User: Which surface of the target, an XRE family transcriptional regulator from Desulfovibrionaceae, does this minibinder cover?

Target: MSNCQEKIGGRIKKYRSVSGLSQQTLAERAGISYKYLGEIERGQVNLSVEILSKISKALNISSAELMDDPEQESEKLAKIKFLLSELSVEDLDIAVDMLEVLHKHSRN

Starting binder: SKAERYARKIKKFFKDFDNEEAKERFDRRLDRLAEKGASPSAILIFGLIFFVALEMEDEEIAEIIIDTMDAYLESGEPYTVKDIAKELVKELQ

Folding the sequences together gives this model.
């Protein structure tokens, strides 16, 4: 139970830092006190569903992303999804071919 | 421009990579490509393949990508995505 609180608090801090937000700014956006956010990030309090929702909304992510075990994989996936989603189908086909060539070269 | 916006976003993608020297060299060239009128697709392609090279931790691949950007920058005409692919293959040989 407390280990879950520490994991969620650590993910909040991580997402906040990636977004370039201070604790004060995130707390203001989430409608909670600066001190309370600090306690949340350190895993010192239980989060209600309401508070989790306010924080996830302020971070512009889903509550599910905060509750997952956020390895750097989700951040990498978001970056890849951005790059791929902005390419036309035609350019995407060429991009895939380029990646295959790079992968083959690396194995040599 | 759209290319410049993509360039700024892509530069932020690589803040946490250990190879700061390669990142600085890539970032500088990405900005120059955008300023020279590279298409948004060209900017995205360079971002994608450089990201993959960093994930592979392959400095040779990273250098080949930078050389491909230099070939584009030295060209008198803008590269299409297909032109970038052709140049990348040439640099690998």
């Amino acid at each position: 139970m407390s280990n879950c609180q520490e994991k969620i608090g650590g993910r909040i801090k991580k997402y906040r830092s990636v977004s370039g937000l201070s604790q004060q700014t995130l707390a203001e956006r989430a409608g909670i006190s600066y001190k309370y956010l600090g306690e949340i990030e350190r895993g010192q309090v239980n989060l209600s569903v309401e508070i989790l929702s306010k924080i996830s909304k302020a971070l512009n992510i889903s509550s599910a992303e905060l509750m997952d075990d956020p390895e750097q994989e989700s951040e990498k996936l978001a970056k890849i999804k951005f790059l791929l989603s902005e390419l036309s189908v035609e350019d995407l086909d060429i991009a895939v071919d380029m990646l295959e060539v790079l992968h083959k070269h690396s194995r040599n | 421009s759209k290319a410049e916006r993509y360039a700024r976003k892509i530069k932020k993608f690589f803040k946490d990579f250990d190879n700061e020297e390669a990142k600085e060299r890539f970032d500088r060239r990405l900005d120059r490509l955008a300023e020279k009128g590279a298409s948004p697709s060209a900017i995205l392609i360079f971002g994608l393949i450089f990201f993959v090279a960093l994930e592979m931790e392959d400095e040779e691949i990273a250098e080949i990508i930078i050389d491909t950007m230099d070939a584009y920058l030295e060209s008198g005409e803008p590269y299409t995505v297909k032109d970038i692919a052709k140049e990348l293959v040439k640099e690998l040989q």

Expert: It covers the target's helical C-terminal region, where hydrophobic side chains such as Phe82, Leu83, Met98 and Leu102 lie among the charged Lys76, Glu86 and Asp91. Every structure and binding outcome here is computed rather than measured.

User: If the binder acquires tyrosine 6 to arginine, lysine 9 to valine, leucine 48 to aspartate and glutamate 60 to histidine, which way does binding move?

Expert: Sharply downward, most likely, and no reliable complex emerges. Binder Leu48, in helix 3, lies against target Leu83, Leu84 and Leu99, where burying a charge would be costly. Replacing Tyr6 also removes its hydrogen bond to target Glu86, so the cause is unresolved.

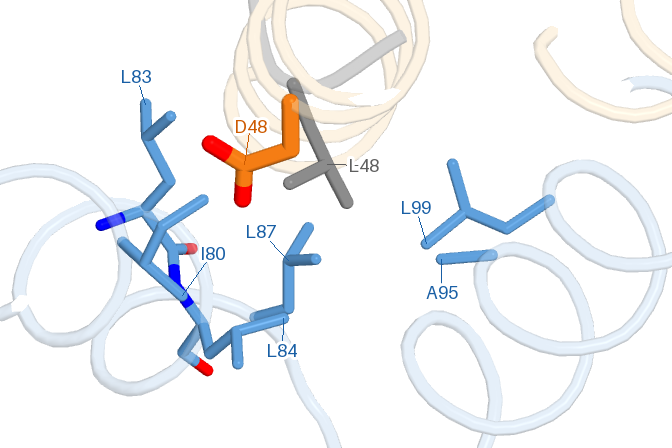
Leucine 48 to aspartate, overlaid on the earlier pose near target Leu83, Leu84 and Leu99, with the old side chain gray, the new orange and the target's blue. The close-ups each come from a single predicted structure, whose polar contacts are dashed; the text counts only contacts that most of the models share.

User: Does phenylalanine 51 to leucine impair binding?

Expert: No, predicted binding is left intact. The helix 3 ring rests on target Lys76 and Ile80, while leucine only grazes Lys79, Ile80 and Leu83. The ring seems dispensable, but the starting design remains the current lead.

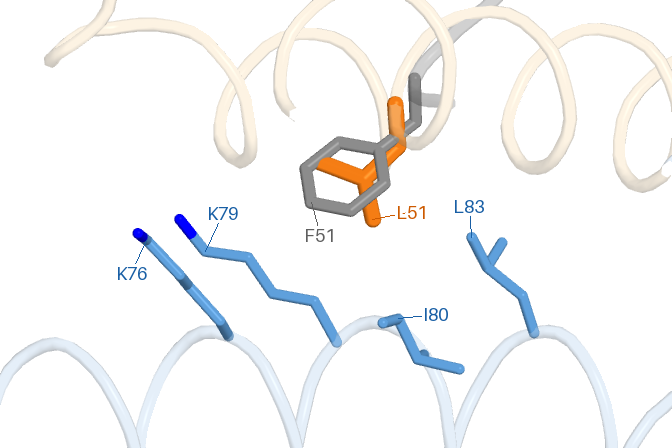
Phenylalanine 51 to leucine, near target Lys76 and Ile80.

User: Suppose we make leucine 48 to histidine, glutamate 55 to glutamine, valine 81 to lysine and leucine 92 to alanine. What happens?

Expert: Binding would probably weaken greatly. The mutant has no dependable pose. Polar groups replace hydrophobic ones at binder positions 48 and 81, and Glu55 gives up its salt bridge to target Lys76; any of these could contribute.

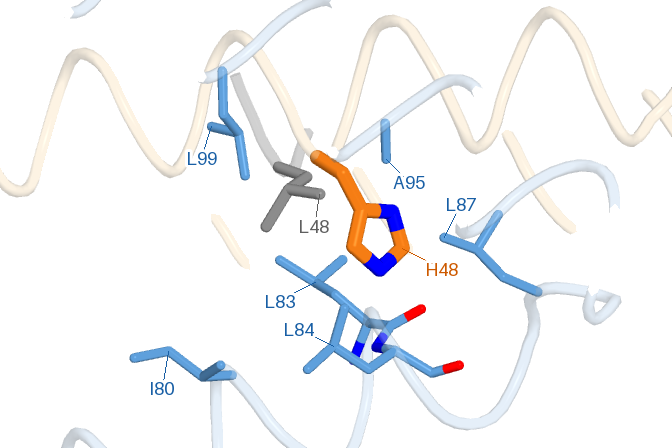
Leucine 48 to histidine, near target Leu83, Leu84 and Leu99.

User: What's the verdict on lysine 9 to glutamate, phenylalanine 13 to leucine, isoleucine 49 to lysine and leucine 92 to isoleucine?

Expert: Unfavourable, with far weaker predicted binding and an uncertain placement. Binder Ile49 sits against target Met98 and Leu102, an awkward home for lysine, though losing the Phe13 ring from target Phe82 and Leu83 may also matter.

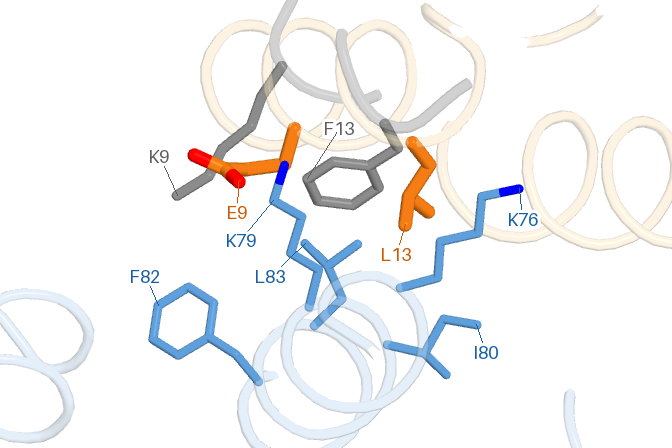
Phenylalanine 13 to leucine and lysine 9 to glutamate, near target Lys79, Phe82 and Leu83.

User: If we introduce leucine 44 to phenylalanine, should we expect improvement?

Expert: No, expect a decline. This helix 3 leucine meets target Leu83, Glu86 and Leu87. The ring trades Leu87 for Phe82, which binder Tyr6 then stops touching, suggesting a poorer fit.

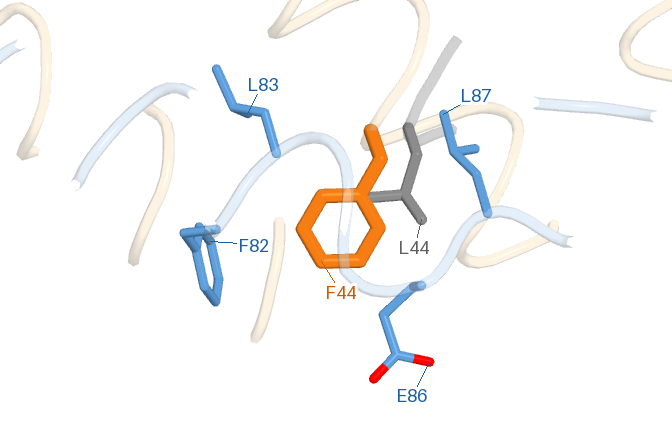
Leucine 44 to phenylalanine, near target Phe82, Leu83, Glu86 and Leu87.

User: Where does binding go with leucine 48 to glutamate, glutamate 60 to leucine, valine 81 to leucine and alanine 85 to valine?

Expert: Steeply down, most likely, without a trustworthy pose. Binder position 48 again presents a charge to the target's leucines, although larger residues at 81 and 85 could also crowd helix 5.

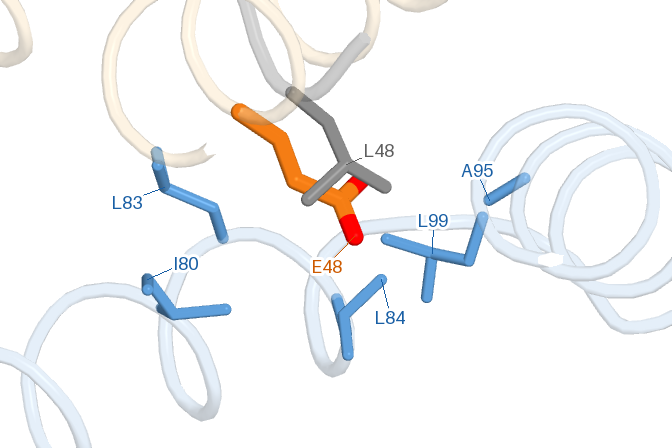
Leucine 48 to glutamate, near target Leu83, Leu84 and Leu99.

User: Do lysine 9 to leucine, phenylalanine 13 to tyrosine, isoleucine 49 to leucine and glutamate 55 to leucine impair binding?

Expert: No, they improve predicted binding, and all four enter the current lead. Binder Leu9 keeps the contact with target Phe82, and Tyr13 preserves the ring's contacts. Leu49 holds target Met98 but loses Leu102, while Leu55 touches target Lys76 without a salt bridge. Swapping charges for hydrophobic side chains may help, but no edit is isolated.

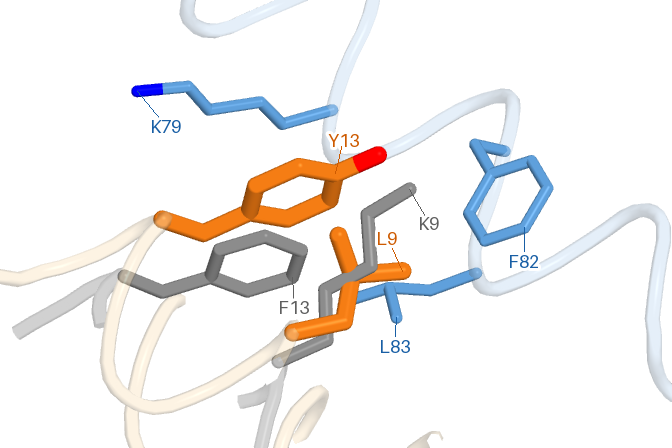
Phenylalanine 13 to tyrosine and lysine 9 to leucine, near target Lys79, Phe82 and Leu83.

User: Suppose we add methionine 56 to leucine and alanine 85 to tyrosine. What follows?

Expert: Probably little change in binding. Binder position 56 has only glancing contacts either way. In helix 5, Ala85 touches target Met98, and tyrosine adds Ile94, Asp97 and Val101 without evident benefit.

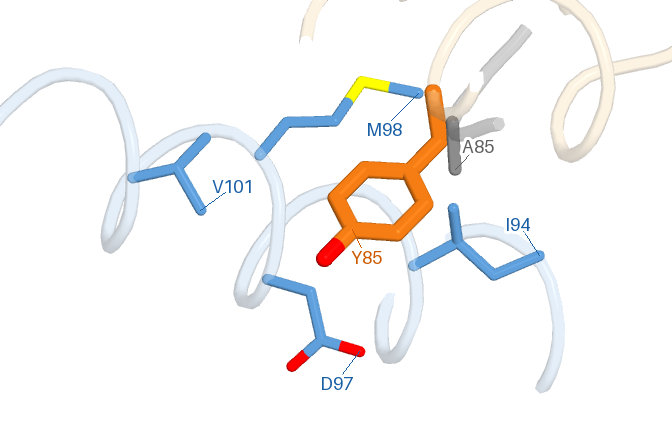
Alanine 85 to tyrosine, near target Ile94, Asp97, Met98 and Val101.

User: Your verdict on phenylalanine 51 to isoleucine with isoleucine 84 to alanine?

Expert: Strongly unfavourable for predicted binding. Binder Ile51 keeps target Ile80 but loses Lys76, and binder Asp58 loses its hydrogen bond to target Ser106. Position 84 only brushes target Met98 before and after, so alanine might instead loosen the binder's own packing.

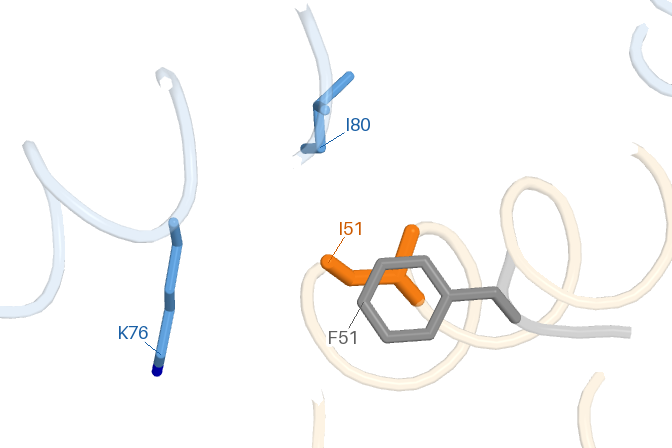
Phenylalanine 51 to isoleucine, near target Lys76 and Ile80.

User: Should aspartate 58 to serine with alanine 85 to tyrosine improve things?

Expert: No, expect no meaningful change in binding. Binder loop residue 58 gives up its hydrogen bond to target Ser106, while Tyr85 again widens its reach. Either both matter little or they cancel.

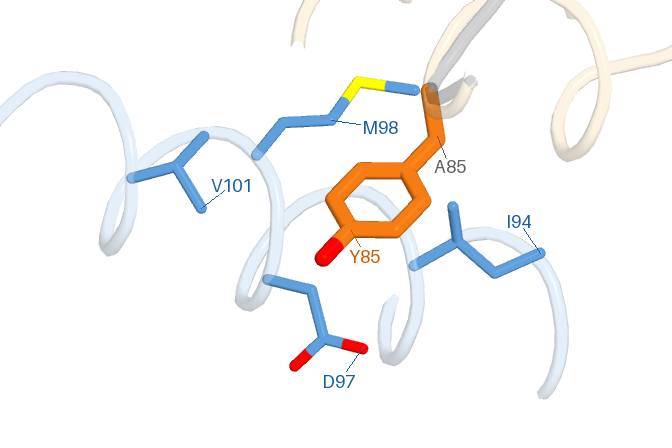
Alanine 85 to tyrosine, beside target Ile94, Asp97, Met98 and Val101.

User: If the current lead acquires leucine 44 to alanine, which way does binding move?

Expert: Downward, most likely. Leucine presses against target Glu86 and Leu87, which alanine scarcely reaches, and binder Ser41 loses its hydrogen bond to target Asp91. With phenylalanine also faring worse, the site appears to prefer an intermediate size.

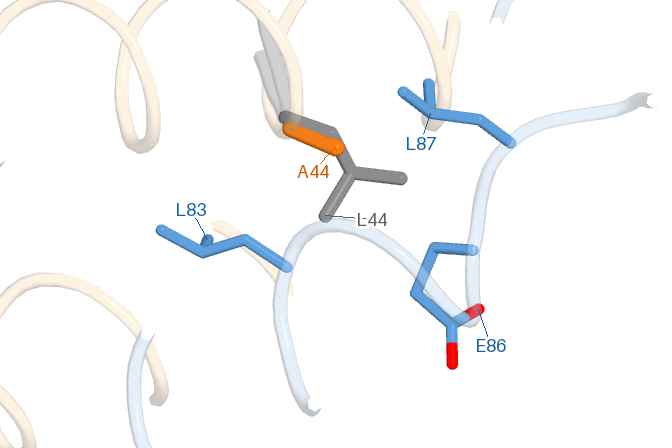
Leucine 44 to alanine, near target Leu83, Glu86 and Leu87.

User: Does alanine 85 to tyrosine alone impair binding?

Expert: No, modelled binding holds steady, so the current lead keeps alanine. The ring again extends beyond target Met98, showing that more contact need not bring a gain. This also suggests the earlier edits at binder positions 56 and 58 cost little.

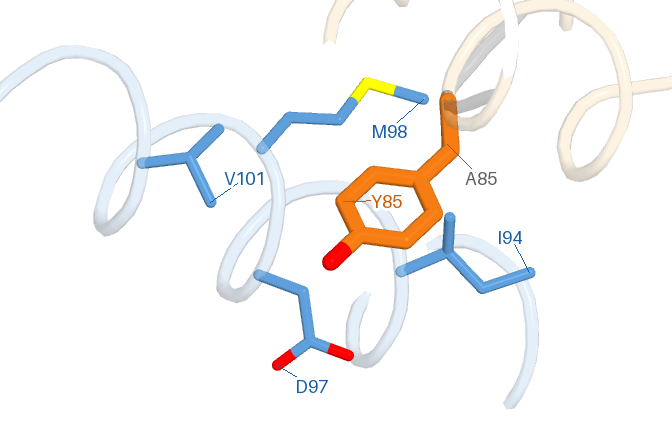
Alanine 85 to tyrosine, with target Ile94, Asp97, Met98 and Val101.

User: Suppose we make leucine 48 to alanine and valine 52 to alanine. What happens?

Expert: Binding would likely improve, making this mutant the current lead. Binder Ala48 still touches target Leu84, while position 52 loosens its hold on target Leu99. Binder Leu49 gains target Leu102, and Leu55 gains target Leu77. Smaller nonpolar side chains may let helix 3 settle closer, though their separate effects are unknown.

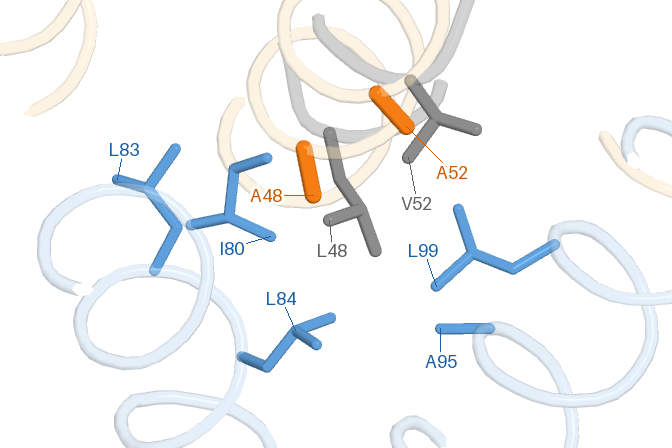
Leucine 48 to alanine and valine 52 to alanine, near target Ile80, Leu84 and Leu99.

User: What's the verdict on leucine 49 to proline?

Expert: Unfavourable: predicted binding collapses, leaving no credible pose. The leucine nestles among target Met98, Leu99 and Leu102. Proline removes that side chain and, lacking a backbone amide hydrogen, probably distorts helix 3.

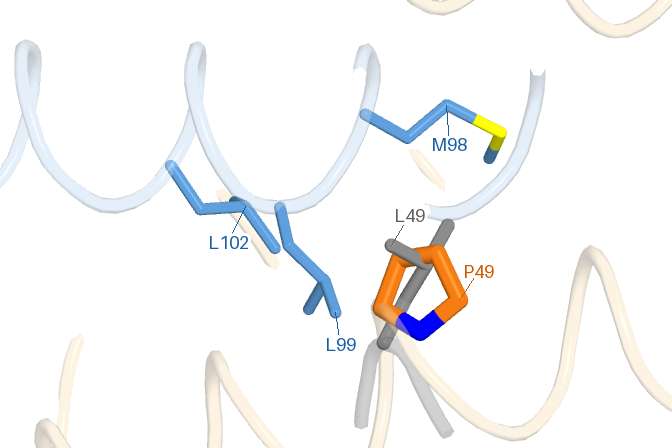
Leucine 49 to proline, near target Met98, Leu99 and Leu102.

User: With phenylalanine 14 to serine, aspartate 16 to asparagine, leucine 44 to glutamine and leucine 88 to alanine, should we expect improvement?

Expert: No, expect a steep decline, with no settled pose. Binder loop residues 14 and 16 have no consistent target contact beforehand, so suspicion falls more on the two lost leucines, both on hydrophobic parts of the target.

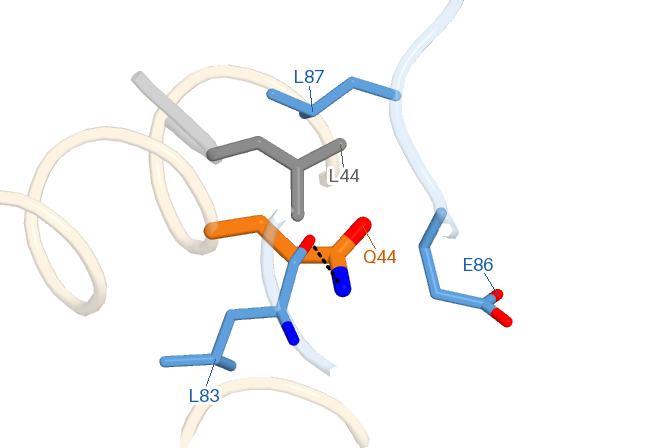
Leucine 44 to glutamine, near target Leu83, Glu86 and Leu87.

User: Where does leucine 88 to alanine take binding by itself?

Expert: Down, most likely. This helix 5 leucine covers target Met98 and Leu102, whereas alanine only skims Met98. Binder Ile45 and Leu49 also lose hold of that pair, so Leu88 seems to support a whole cluster.

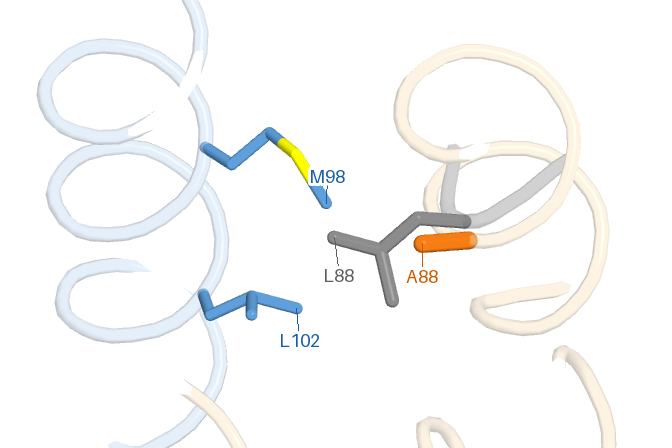
Leucine 88 to alanine, near target Met98 and Leu102.

User: Do tyrosine 13 to glutamine and leucine 92 to glutamine impair binding?

Expert: Yes, predicted binding is badly impaired. Binder Gln13 keeps the backbone hydrogen bond to target Lys79 but loses Phe82 and Leu83. Binder Gln92 keeps target His105 but loses Leu102. Polar contacts seem unable to replace that hydrophobic packing.

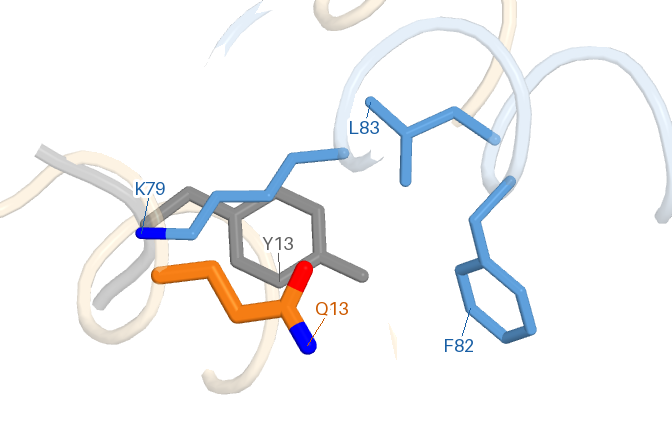
Tyrosine 13 to glutamine, near target Lys79, Phe82 and Leu83.

User: Suppose phenylalanine 51 to isoleucine comes alone. What happens?

Expert: Binding would likely improve, and the current lead takes this edit. Here the ring touches only target Ile80, while isoleucine adds Lys76, and binder Phe14, Ala48 and Leu55 gain contacts too. The earlier decline may reflect the accompanying edit at 84, or the bulkier residues then at 48 and 52.

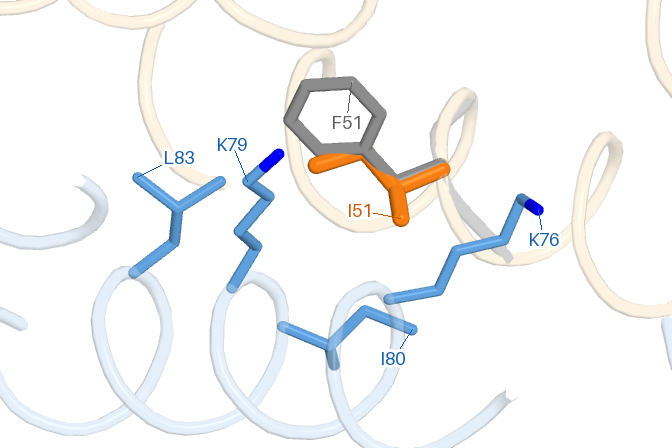
Phenylalanine 51 to isoleucine near target Lys76 and Ile80, with the old binder overlaid on the new pose.

User: And the verdict on leucine 44 to alanine in this background?

Expert: Unfavourable, with much weaker predicted binding and no convincing pose. Leucine spans target Leu83, Glu86 and Leu87, which alanine is probably too short to do. The contacts don't explain why the loss is larger this time.

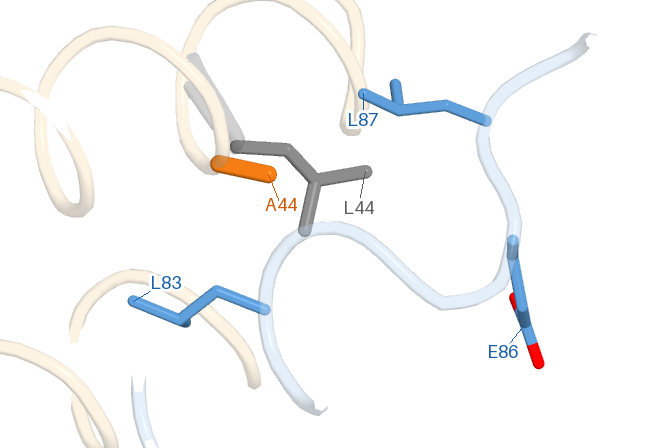
Leucine 44 to alanine, beside target Leu83, Glu86 and Leu87.

User: Which design comes out best?

Expert: The one carrying Leu9, Tyr13, Ala48, Leu49, Ile51, Ala52 and Leu55. It is predicted to bind far better than the start, with a confidently modelled interface.

Final binder: SKAERYARLIKKYFKDFDNEEAKERFDRRLDRLAEKGASPSAILIFGALFIAALLMEDEEIAEIIIDTMDAYLESGEPYTVKDIAKELVKELQ

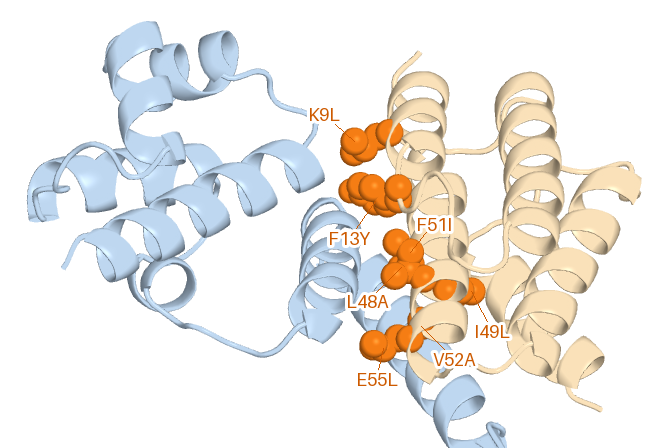
The final complex, with the target pale blue, the binder pale orange and side chains that differ from the start as orange spheres.

User: What does this target want from a binder?

Expert: The predictions favour hydrophobic side chains matched to the space available. Binder Leu44 against target Leu83 and Leu87, and Leu88 against target Met98 and Leu102, have the clearest support, along with a helix-friendly hydrophobic residue at 49. They favour isoleucine at 51 beside target Ile80 once 48 and 52 are alanines. Evidence from combined edits also supports an aromatic ring at 13 and leucines at 9, 55 and 92.

Extra bulk at binder position 85 brings no predicted gain, and the salt bridge from 55 and hydrogen bond from 58 appear expendable. The predictions argue against proline at 49, shrinking 44 or 88, enlarging 44 and, less certainly, placing polar or charged side chains against the target's leucines.